User: The target is a bacterial Bro-N domain-containing protein, and the binder is an antibody Fv.

Target sequence: MNEQQPFEAIKNRDEAGREYWSARALAKLLEYSEYRHFNPVIIKATEACANSGHAISDHFEEILAMVQIGSGAQRELKDIKLSRYACYLVVQNGDPSKPVIAAGQTYFALQTRRQGFLLRRKVFSS

Starting design: VH: QVQLVQSGAEVKKPGASVKVSCKAFGYTFVENLIHWVRQAPGQGLEWVGWINPNNGLTSYAQKFQGRVTMTRDTSISTAYMELSRLRSDDTAVYYCARGAHNYSPTELDYWGQGTMVTVSS VL: DIQMTQSPSSVSASVGDRVTIACQASQSVEKNLNWYQQRPGKAPQLLIYKASNLQSGVPSRFSGSGSGTDFTLTINSLQPEDFATYYCQQVKSLPFTFGGGTKLEIK

A model of the two together, with the target as the first chain:
């Protein structure tokens, strides 16, 4: 059984070895027909990130990708580097009856679920 | 062109409530968070809270928790801030401001003109 | 809450001068800092976001630097329209607090 998770197949690593996902790649995998329909999902994820006490800039970063258009010309295309936590927040708003959404919720949640016990320590309650 | 237009100045007595409106033009209202920031006369800026116009969810600075309510009406692209149990130290200009991007909603790129709220007996 | 301290509270300068305004956070905000300009009687306007990025339409004589707790706004070659009050704001964690402001006055 060597089938990689589709979410693992689109994972990237930065120069420091930290994992990230392209918002455009994730939107396509989650079956959004047009990327602009993903905007409300990103906004809600940033709001949730801030409300949970995490800095938005640690989890969402604008990047520019160069896309080739005919004749060798290139165009800049705005995208977002998403952390695993940002992807977790993003998929929480998906329809879990769809297999790809349910798979995303599981894939991104593993590390967060294992660390949830530690987050309830007294530092946050005081 | 993006523009936020606020309701006019208000004079209130202590204990009353005020509701300020902020109408958005030139962009899709539900795609950006709206922040509220106030400024007492001769003083600095103070963050009051924000609202996600798409779903109505809010977050308030603890100083205002229990006295402020932020709402919106998406059919007319308008955000509201209501402050109750007014005190004289609530006298300020109240601004609405737009969060610039879905991925970075804390960059306040467009501001309303401000609404002066005066609380006096 | 993260407290933001600006210094000086006011500064007098002449057209053509270089001015530096400081902002300090009570704990690290990394690069999560914005700068705003407010002219008398007007709403604030965004100048700089994420410590060093110029907002669209802002003249290149403005620049921002810093990370962690210490931040600087620099205005090279002051113009008459630059006489205003400047505010920093941290946007790392709620509530998103502002500095007390620095008033830049004509000498």
């Amino acid at each position: 059984m060597n089938e990689q998770q589709p979410f693992e197949a689109i994972k990237n690593r930065d120069e420091a070895g930290r994992e990230y996902w392209s918002a455009r790649a994730l939107a396509k995998l989650l079956e959004y027909s047009e990327y602009r329909h993903f905007n409300p999902v990103i906004i809600k994820a940033t709001e949730a990130c801030a409300n949970s006490g995490h800095a938005i800039s640690d989890h969402f970063e604008e990047i520019l990708a160069m896309v080739q258009i005919g004749s060798g010309a290139q165009r800049e295309l705005k995208d977002i580097k998403l952390s695993r936590y940002a992807c977790y927040l993003v998929v929480q708003n998906g329809d879990p009856s769809k297999p790809v959404i349910a798979a995303g919720q599981t894939y991104f949640a593993l590390q967060t679920r294992r660390q949830g016990f530690l987050l309830r320590r007294k530092v946050f309650s005081s | 062109q993006v523009q936020l237009v606020q309701s006019g100045a208000e004079v209130k007595k202590p204990g009353a409530s005020v509701k300020v409106s902020c109408k958005a033009f030139g962009y899709t209202f539900v795609e950006n968070l709206i922040h509220w920031v106030r400024q007492a006369p001769g003083q600095g800026l103070e963050w009051v809270g924000w609202i996600n116009p798409n779903n109505g969810l809010t977050s308030y600075a603890q100083k205002f928790q229990g006295r402020v309510t932020m709402t919106r009406d998406t059919s007319i692209s308008t955000a509201y801030m209501e402050l109750s149990r007014l005190r004289s130290d609530d006298t300020a200009v109240y601004y609405c401001a737009r969060g610039a991007h879905n991925y970075s909603p804390t960059e306040l790129d467009y501001w309303g003109q401000g609404t002066m709220v005066t609380v006096s007996s | 809450d993260i407290q933001m301290t600006q210094s000086p509270s006011s500064v007098s300068a002449s057209v053509g001068d270089r001015v530096t305004i400081a902002c300090q956070a009570s704990q690290s905000v990394e690069k999560n800092l914005n700068w705003y300009q407010q002219r008398p009687g007007k709403a604030p306007q965004l100048l700089i976001y994420k410590a060093s990025n110029l907002q669209s339409g802002v003249p290149s004589r403005f620049s921002g630097s810093g990370s962690g707790t210490d931040f600087t706004l620099t205005i090279n070659s002051l113009q008459p329209e630059d006489f205003a009050t400047y505010y920093c704001q941290q946007v790392k964690s709620l509530p998103f607090t502002f500095g007390g402001g620095t008033k830049l006055e004509i000498k």

Where does the antibody sit?

Model: It covers a mostly helical patch from target N39 to D58, plus E62 and I80 on nearby strands. All structures and outcomes here come from computation, not from experiment. Antibody residues are marked VH or VL and numbered sequentially along each chain.

User: Does binding survive VH L57→D intact?

Model: Yes, and it is predicted to improve. This CDR-H2 leucine only grazes target E47, whereas aspartate forms a salt bridge with target K44. That attraction seems to outweigh the like charge of E47 nearby. This mutant becomes the current lead.

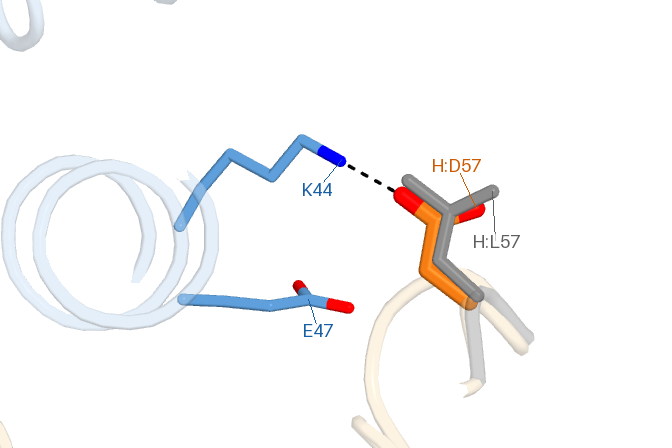
VH L57→D beside target K44 and E47, with the old side chain gray, the new one orange and target residues blue. Each close-up shows one of several predicted models, with close polar atoms joined by dashes; only those that persist from model to model count as bonds in the text.

User: Does VH D57→L/S59→R leave binding intact?

Model: No, it severely impairs predicted binding. In the current lead, VH D57 pairs with target K44, and its CDR-H2 neighbour S59 hydrogen-bonds to target N51. The mutant gives up both side chains and has no reliably modelled position on the target, so neither change can be singled out.

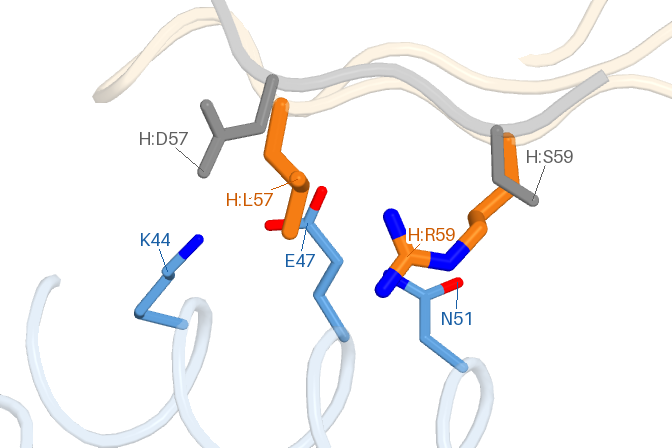
VH D57→L/S59→R laid onto the current lead's pose, with target K44, E47 and N51.

User: Would VH E31→M/VL F96→M be preferred over the current lead?

Model: No, the current lead is predicted to bind far better. VH E31 in CDR-H1 only brushes target N39 and I43, as VL F96 in CDR-L3 does target A50. The mutant cannot be placed with confidence, and such light contacts do not explain why.

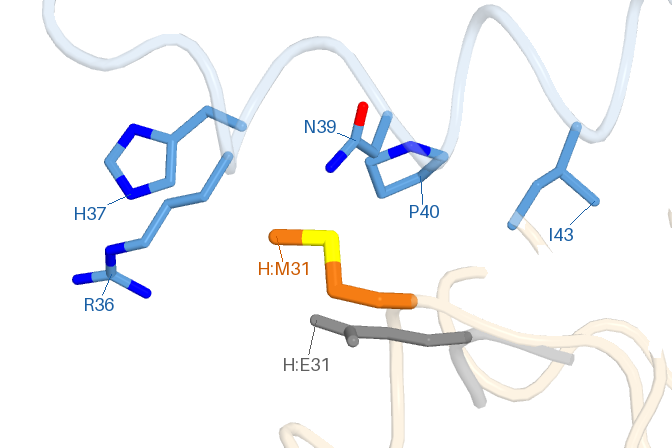
VH E31→M with target R36, H37, N39, P40 and I43.

User: Does binding survive VH N102→V/P105→N intact?

Model: No, it is predicted to weaken greatly. In CDR-H3, VH N102 hydrogen-bonds to target N39, rests against I42 and I43, and makes a backbone hydrogen bond to T46. VH P105 lies against target T46 and I56. Valine has no polar side-chain group, and losing proline may loosen the loop, but the mutant's placement is too uncertain to tell which matters.

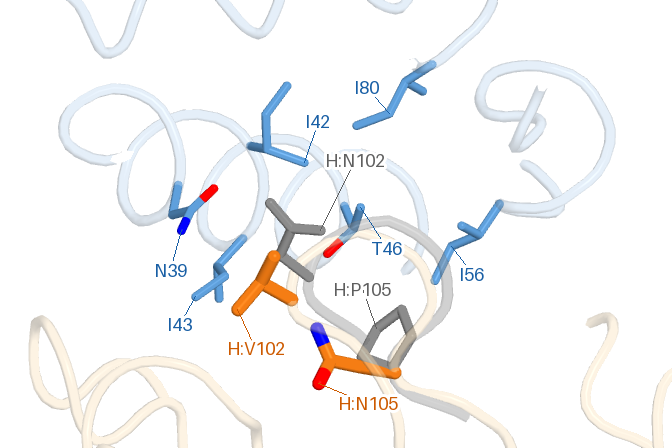
VH N102→V/P105→N laid onto the current lead's pose, with target N39, I42, I43, T46 and I56.

User: Does VH E31→K leave binding intact?

Model: No, predicted binding falls sharply, and no dependable complex emerges. This charge reversal shows that the position matters on its own, although the glutamate's faint contacts with target N39 and I43 do not account for it. Longer-range electrostatics may be involved.

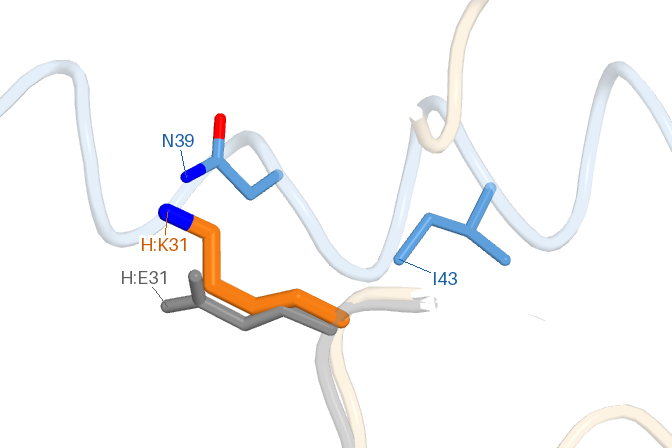
VH E31→K laid onto the current lead's pose, with target N39 and I43.

User: Would VH N55→D/VL K92→R be preferred over the current lead?

Model: Yes, it is predicted to bind better. VH N55 in CDR-H2 hardly reaches target K44, while aspartate lies against it and forms a salt bridge alongside that of VH D57. In CDR-L3, VL K92 skims target H54 and A55, while arginine settles onto A55. The added charge pair is a plausible cause, but either change could contribute. Both are carried forward in the current lead.

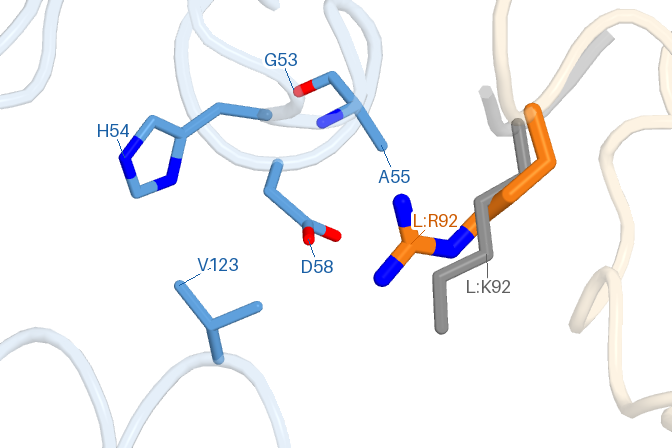
VL K92→R with target G53, H54, A55, D58 and V123.

User: Does binding survive VH Y103→D intact?

Model: No, it is expected to weaken drastically. This CDR-H3 tyrosine hydrogen-bonds to target E62 and leans on both E62 and I80. The mutant has no trustworthy placement, but aspartate probably sacrifices the ring's packing and sets one negative charge near another.

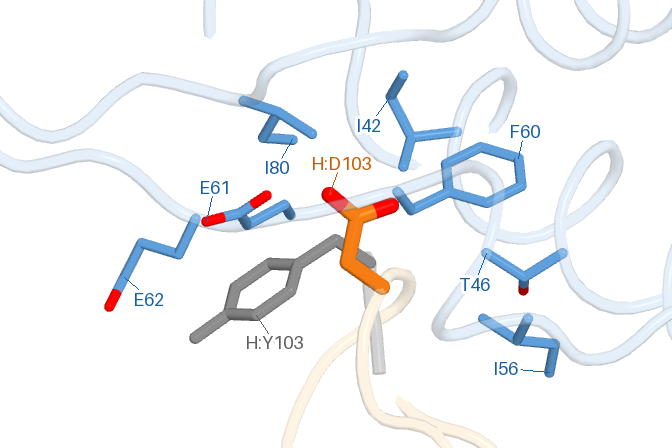
VH Y103→D laid onto the current lead's pose, with target residues including F60, E62 and I80.

User: Does VH L33→R leave binding intact?

Model: No, it badly impairs modelled binding. This CDR-H1 leucine makes a hydrophobic contact with target I43. How the mutant would sit is unresolved, though a long, charged arginine is likely a poor partner for isoleucine.

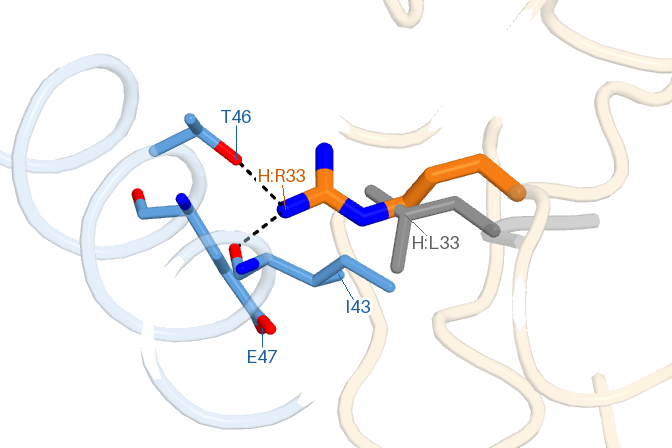
VH L33→R with target I43, T46 and E47.

User: Would VH D55→Q/Y103→R be preferred for engaging the target?

Model: No, the current lead has far better predicted binding. Glutamine loses the salt bridge and scarcely meets target K44. Arginine still touches target E62, but loses the tyrosine's hydrogen bond and I80 contact, and approaches the like charge of target K78. Elsewhere, VH N102 leaves target I42, and VL R92 gains a salt bridge with target D58. Both changes may be costly.

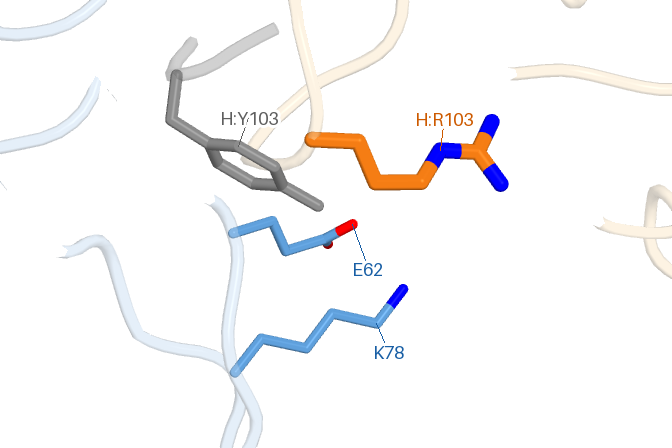
VH Y103→R with target E62 and K78, the current lead laid onto the mutant's pose.

User: Does binding survive VH P105→Y/VL L94→I intact?

Model: No, it is computed to be much weaker. Tyrosine keeps the proline's contact with target T46 but trades I56 for I43, while VH N102 loses its hold on target N39, I42 and I43. In CDR-L3, VL L94 touches target A50 and N51, but isoleucine reaches only A50. New salt bridges from VL K50 to target E62 and VL R92 to target D58 do not compensate.

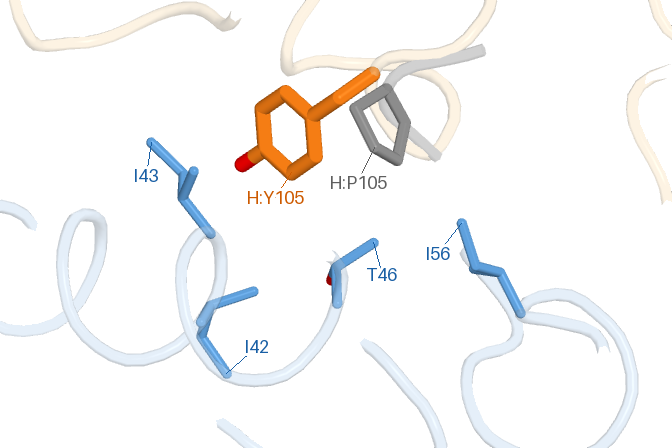
VH P105→Y with target I42, I43, T46 and I56.

User: Does VH P105→H alone leave binding intact?

Model: No, predicted binding is far poorer. Histidine meets target I43 instead of T46 and I56. VH N102 again loses target N39, I42 and I43, while VL R92 pairs with target D58. The similarity to tyrosine suggests that a bulky ring here dislodges the neighbouring part of CDR-H3.

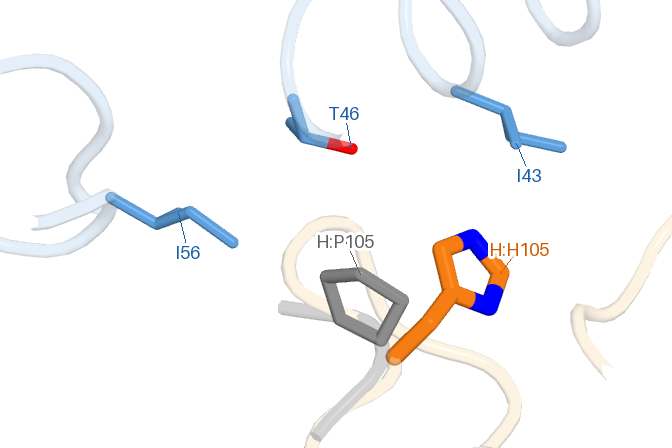
VH P105→H with target I43, T46 and I56.

User: Would VH Y103→T be preferred over the current lead?

Model: No, the current lead is predicted to bind better. Threonine retains target I80 but loses the hydrogen bond and packing with E62. VL L94 also slips off target N51, and VL R92 pairs with target D58. The drop is smaller than with aspartate, perhaps because threonine is neutral and preserves some hydrophobic contact.

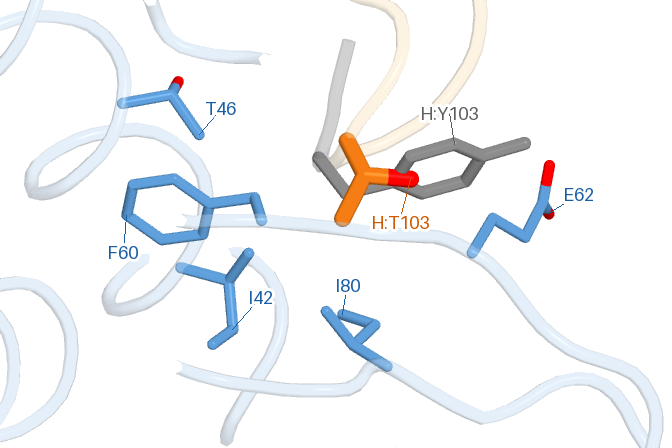
VH Y103→T with target I42, T46, F60, E62 and I80.

User: Does binding survive VH D57→L/N102→K intact?

Model: No, it is predicted to weaken greatly. Leucine forfeits the salt bridge with target K44, undoing an earlier gain. Lysine touches target N39 and I43 and keeps the backbone bond to T46, but lacks the N39 hydrogen bond and I42 contact. VH S59 and VL L94 both lose target N51. Added contacts from VH N52 to target E47 and VL R92 to target D58 do not make up the difference.

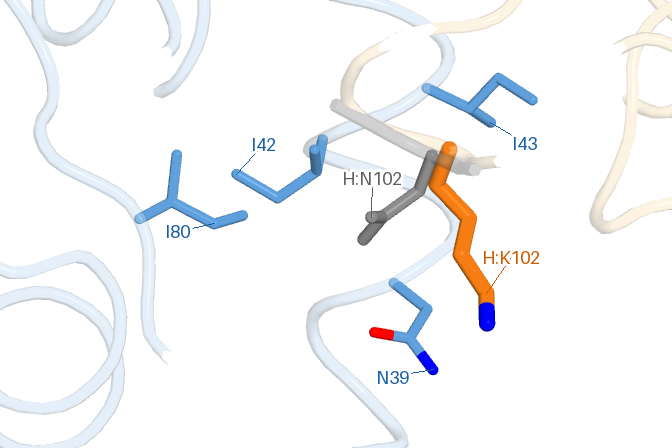
VH N102→K with target N39, I42, I43 and I80.

User: Does VL E30→N leave binding intact?

Model: Yes, predicted binding is essentially untouched. This CDR-L1 glutamate sits near the like charge of target D58, which the neutral asparagine merely grazes. Any repulsion there appears to cost little. The current lead stays as it is.

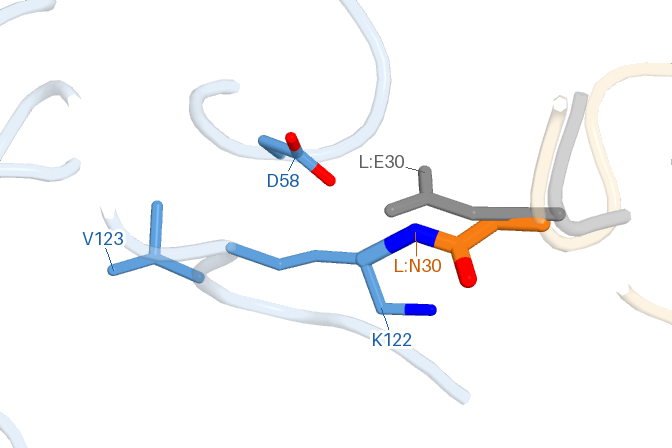
VL E30→N with target D58, K122 and V123.

User: Would VH D55→N/N102→L be preferred for engaging the target?

Model: No, the current lead is expected to bind far better. Asparagine gives up the salt bridge with target K44. Leucine fits against target N39, I42 and I43, but the hydrogen bonds to N39 and T46 disappear. VH W50 also loses target E47, while VH E31 gains a hydrogen bond to target N39 and VL R92 pairs with target D58. Packing seems unable to replace the lost polar contacts, though each change's share is unknown.

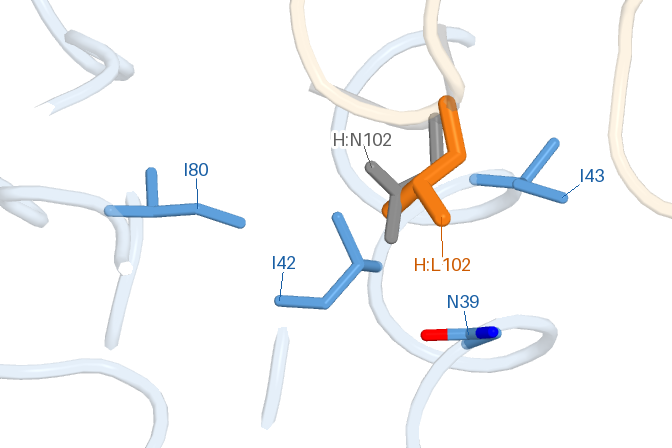
VH N102→L with target N39, I42, I43 and I80.

User: Does binding survive VL N32→D/R92→L intact?

Model: Yes, it is predicted to stay about the same. Aspartate keeps the CDR-L1 asparagine's hydrogen bond to target S57, and leucine rests on target A55 as arginine does. This suggests that VL position 92 does not need a positive charge. Neither change is carried forward.

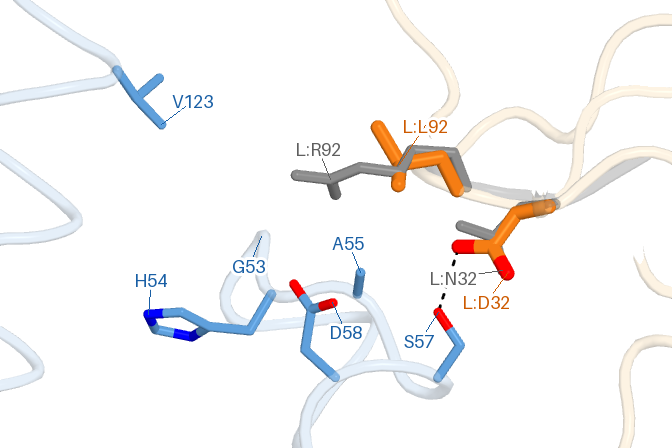
VL N32→D/R92→L with target residues including A55, S57 and D58.

User: Does VH N52→F/VL L94→T leave binding intact?

Model: No, it strongly impairs predicted binding. VH N52 in CDR-H2 hydrogen-bonds to target E47, which a phenylalanine side chain cannot do. Threonine offers less hydrophobic surface than VL L94 does to target A50 and N51. Either could be responsible, and the mutant yields no credible arrangement to inspect.

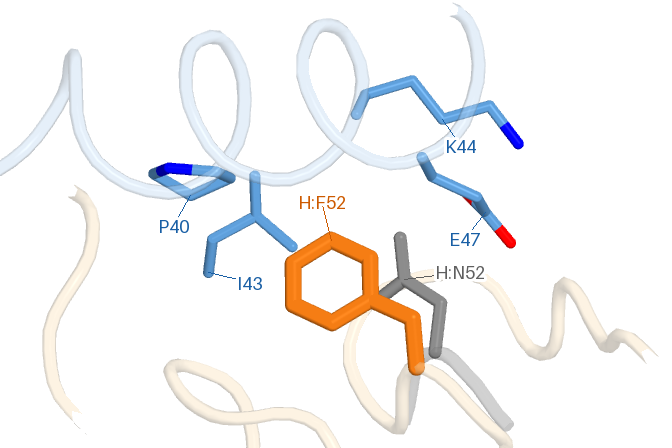
VH N52→F laid onto the current lead's pose, with target P40, I43, K44 and E47.

User: Which design is best overall?

Model: It is the current lead, VH N55→D/VH L57→D/VL K92→R. It is predicted to bind far better than the start, with moderate confidence in the modelled interface.

Final design: VH: QVQLVQSGAEVKKPGASVKVSCKAFGYTFVENLIHWVRQAPGQGLEWVGWINPNDGDTSYAQKFQGRVTMTRDTSISTAYMELSRLRSDDTAVYYCARGAHNYSPTELDYWGQGTMVTVSS VL: DIQMTQSPSSVSASVGDRVTIACQASQSVEKNLNWYQQRPGKAPQLLIYKASNLQSGVPSRFSGSGSGTDFTLTINSLQPEDFATYYCQQVRSLPFTFGGGTKLEIK

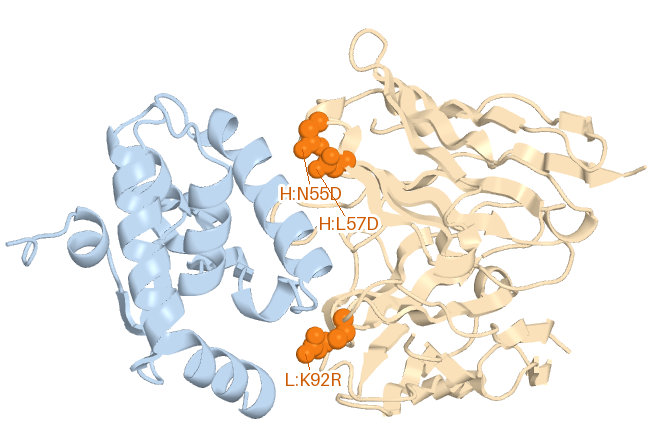
The whole final complex, with the target pale blue, the binder pale orange and side chains that differ from the start as orange spheres.

User: What does this target want from a binder?

Model: The predictions favor aspartates at VH 55 and 57 facing target K44, with the clearest evidence at 57. In CDR-H3, they favor VH N102 for hydrogen bonds to target N39 and T46, VH Y103 for spanning target E62 and I80, and compact VH P105 against target T46 and I56.

Around these, the best model has hydrophobic VH L33 on target I43, and VH W50 and VL L94 on target A50. Small polar VH N52 and S59 bond to target E47 and N51, respectively. Of this group, only VH L33 is tested alone. VL 30, 32 and 92 appear more tolerant.

The predictions argue against positive charge at VH 31 or 33, bulky rings at VH 105, and short or acidic side chains at VH 103. A salt bridge to target D58 is not expected to repay disruption of the heavy-chain contacts.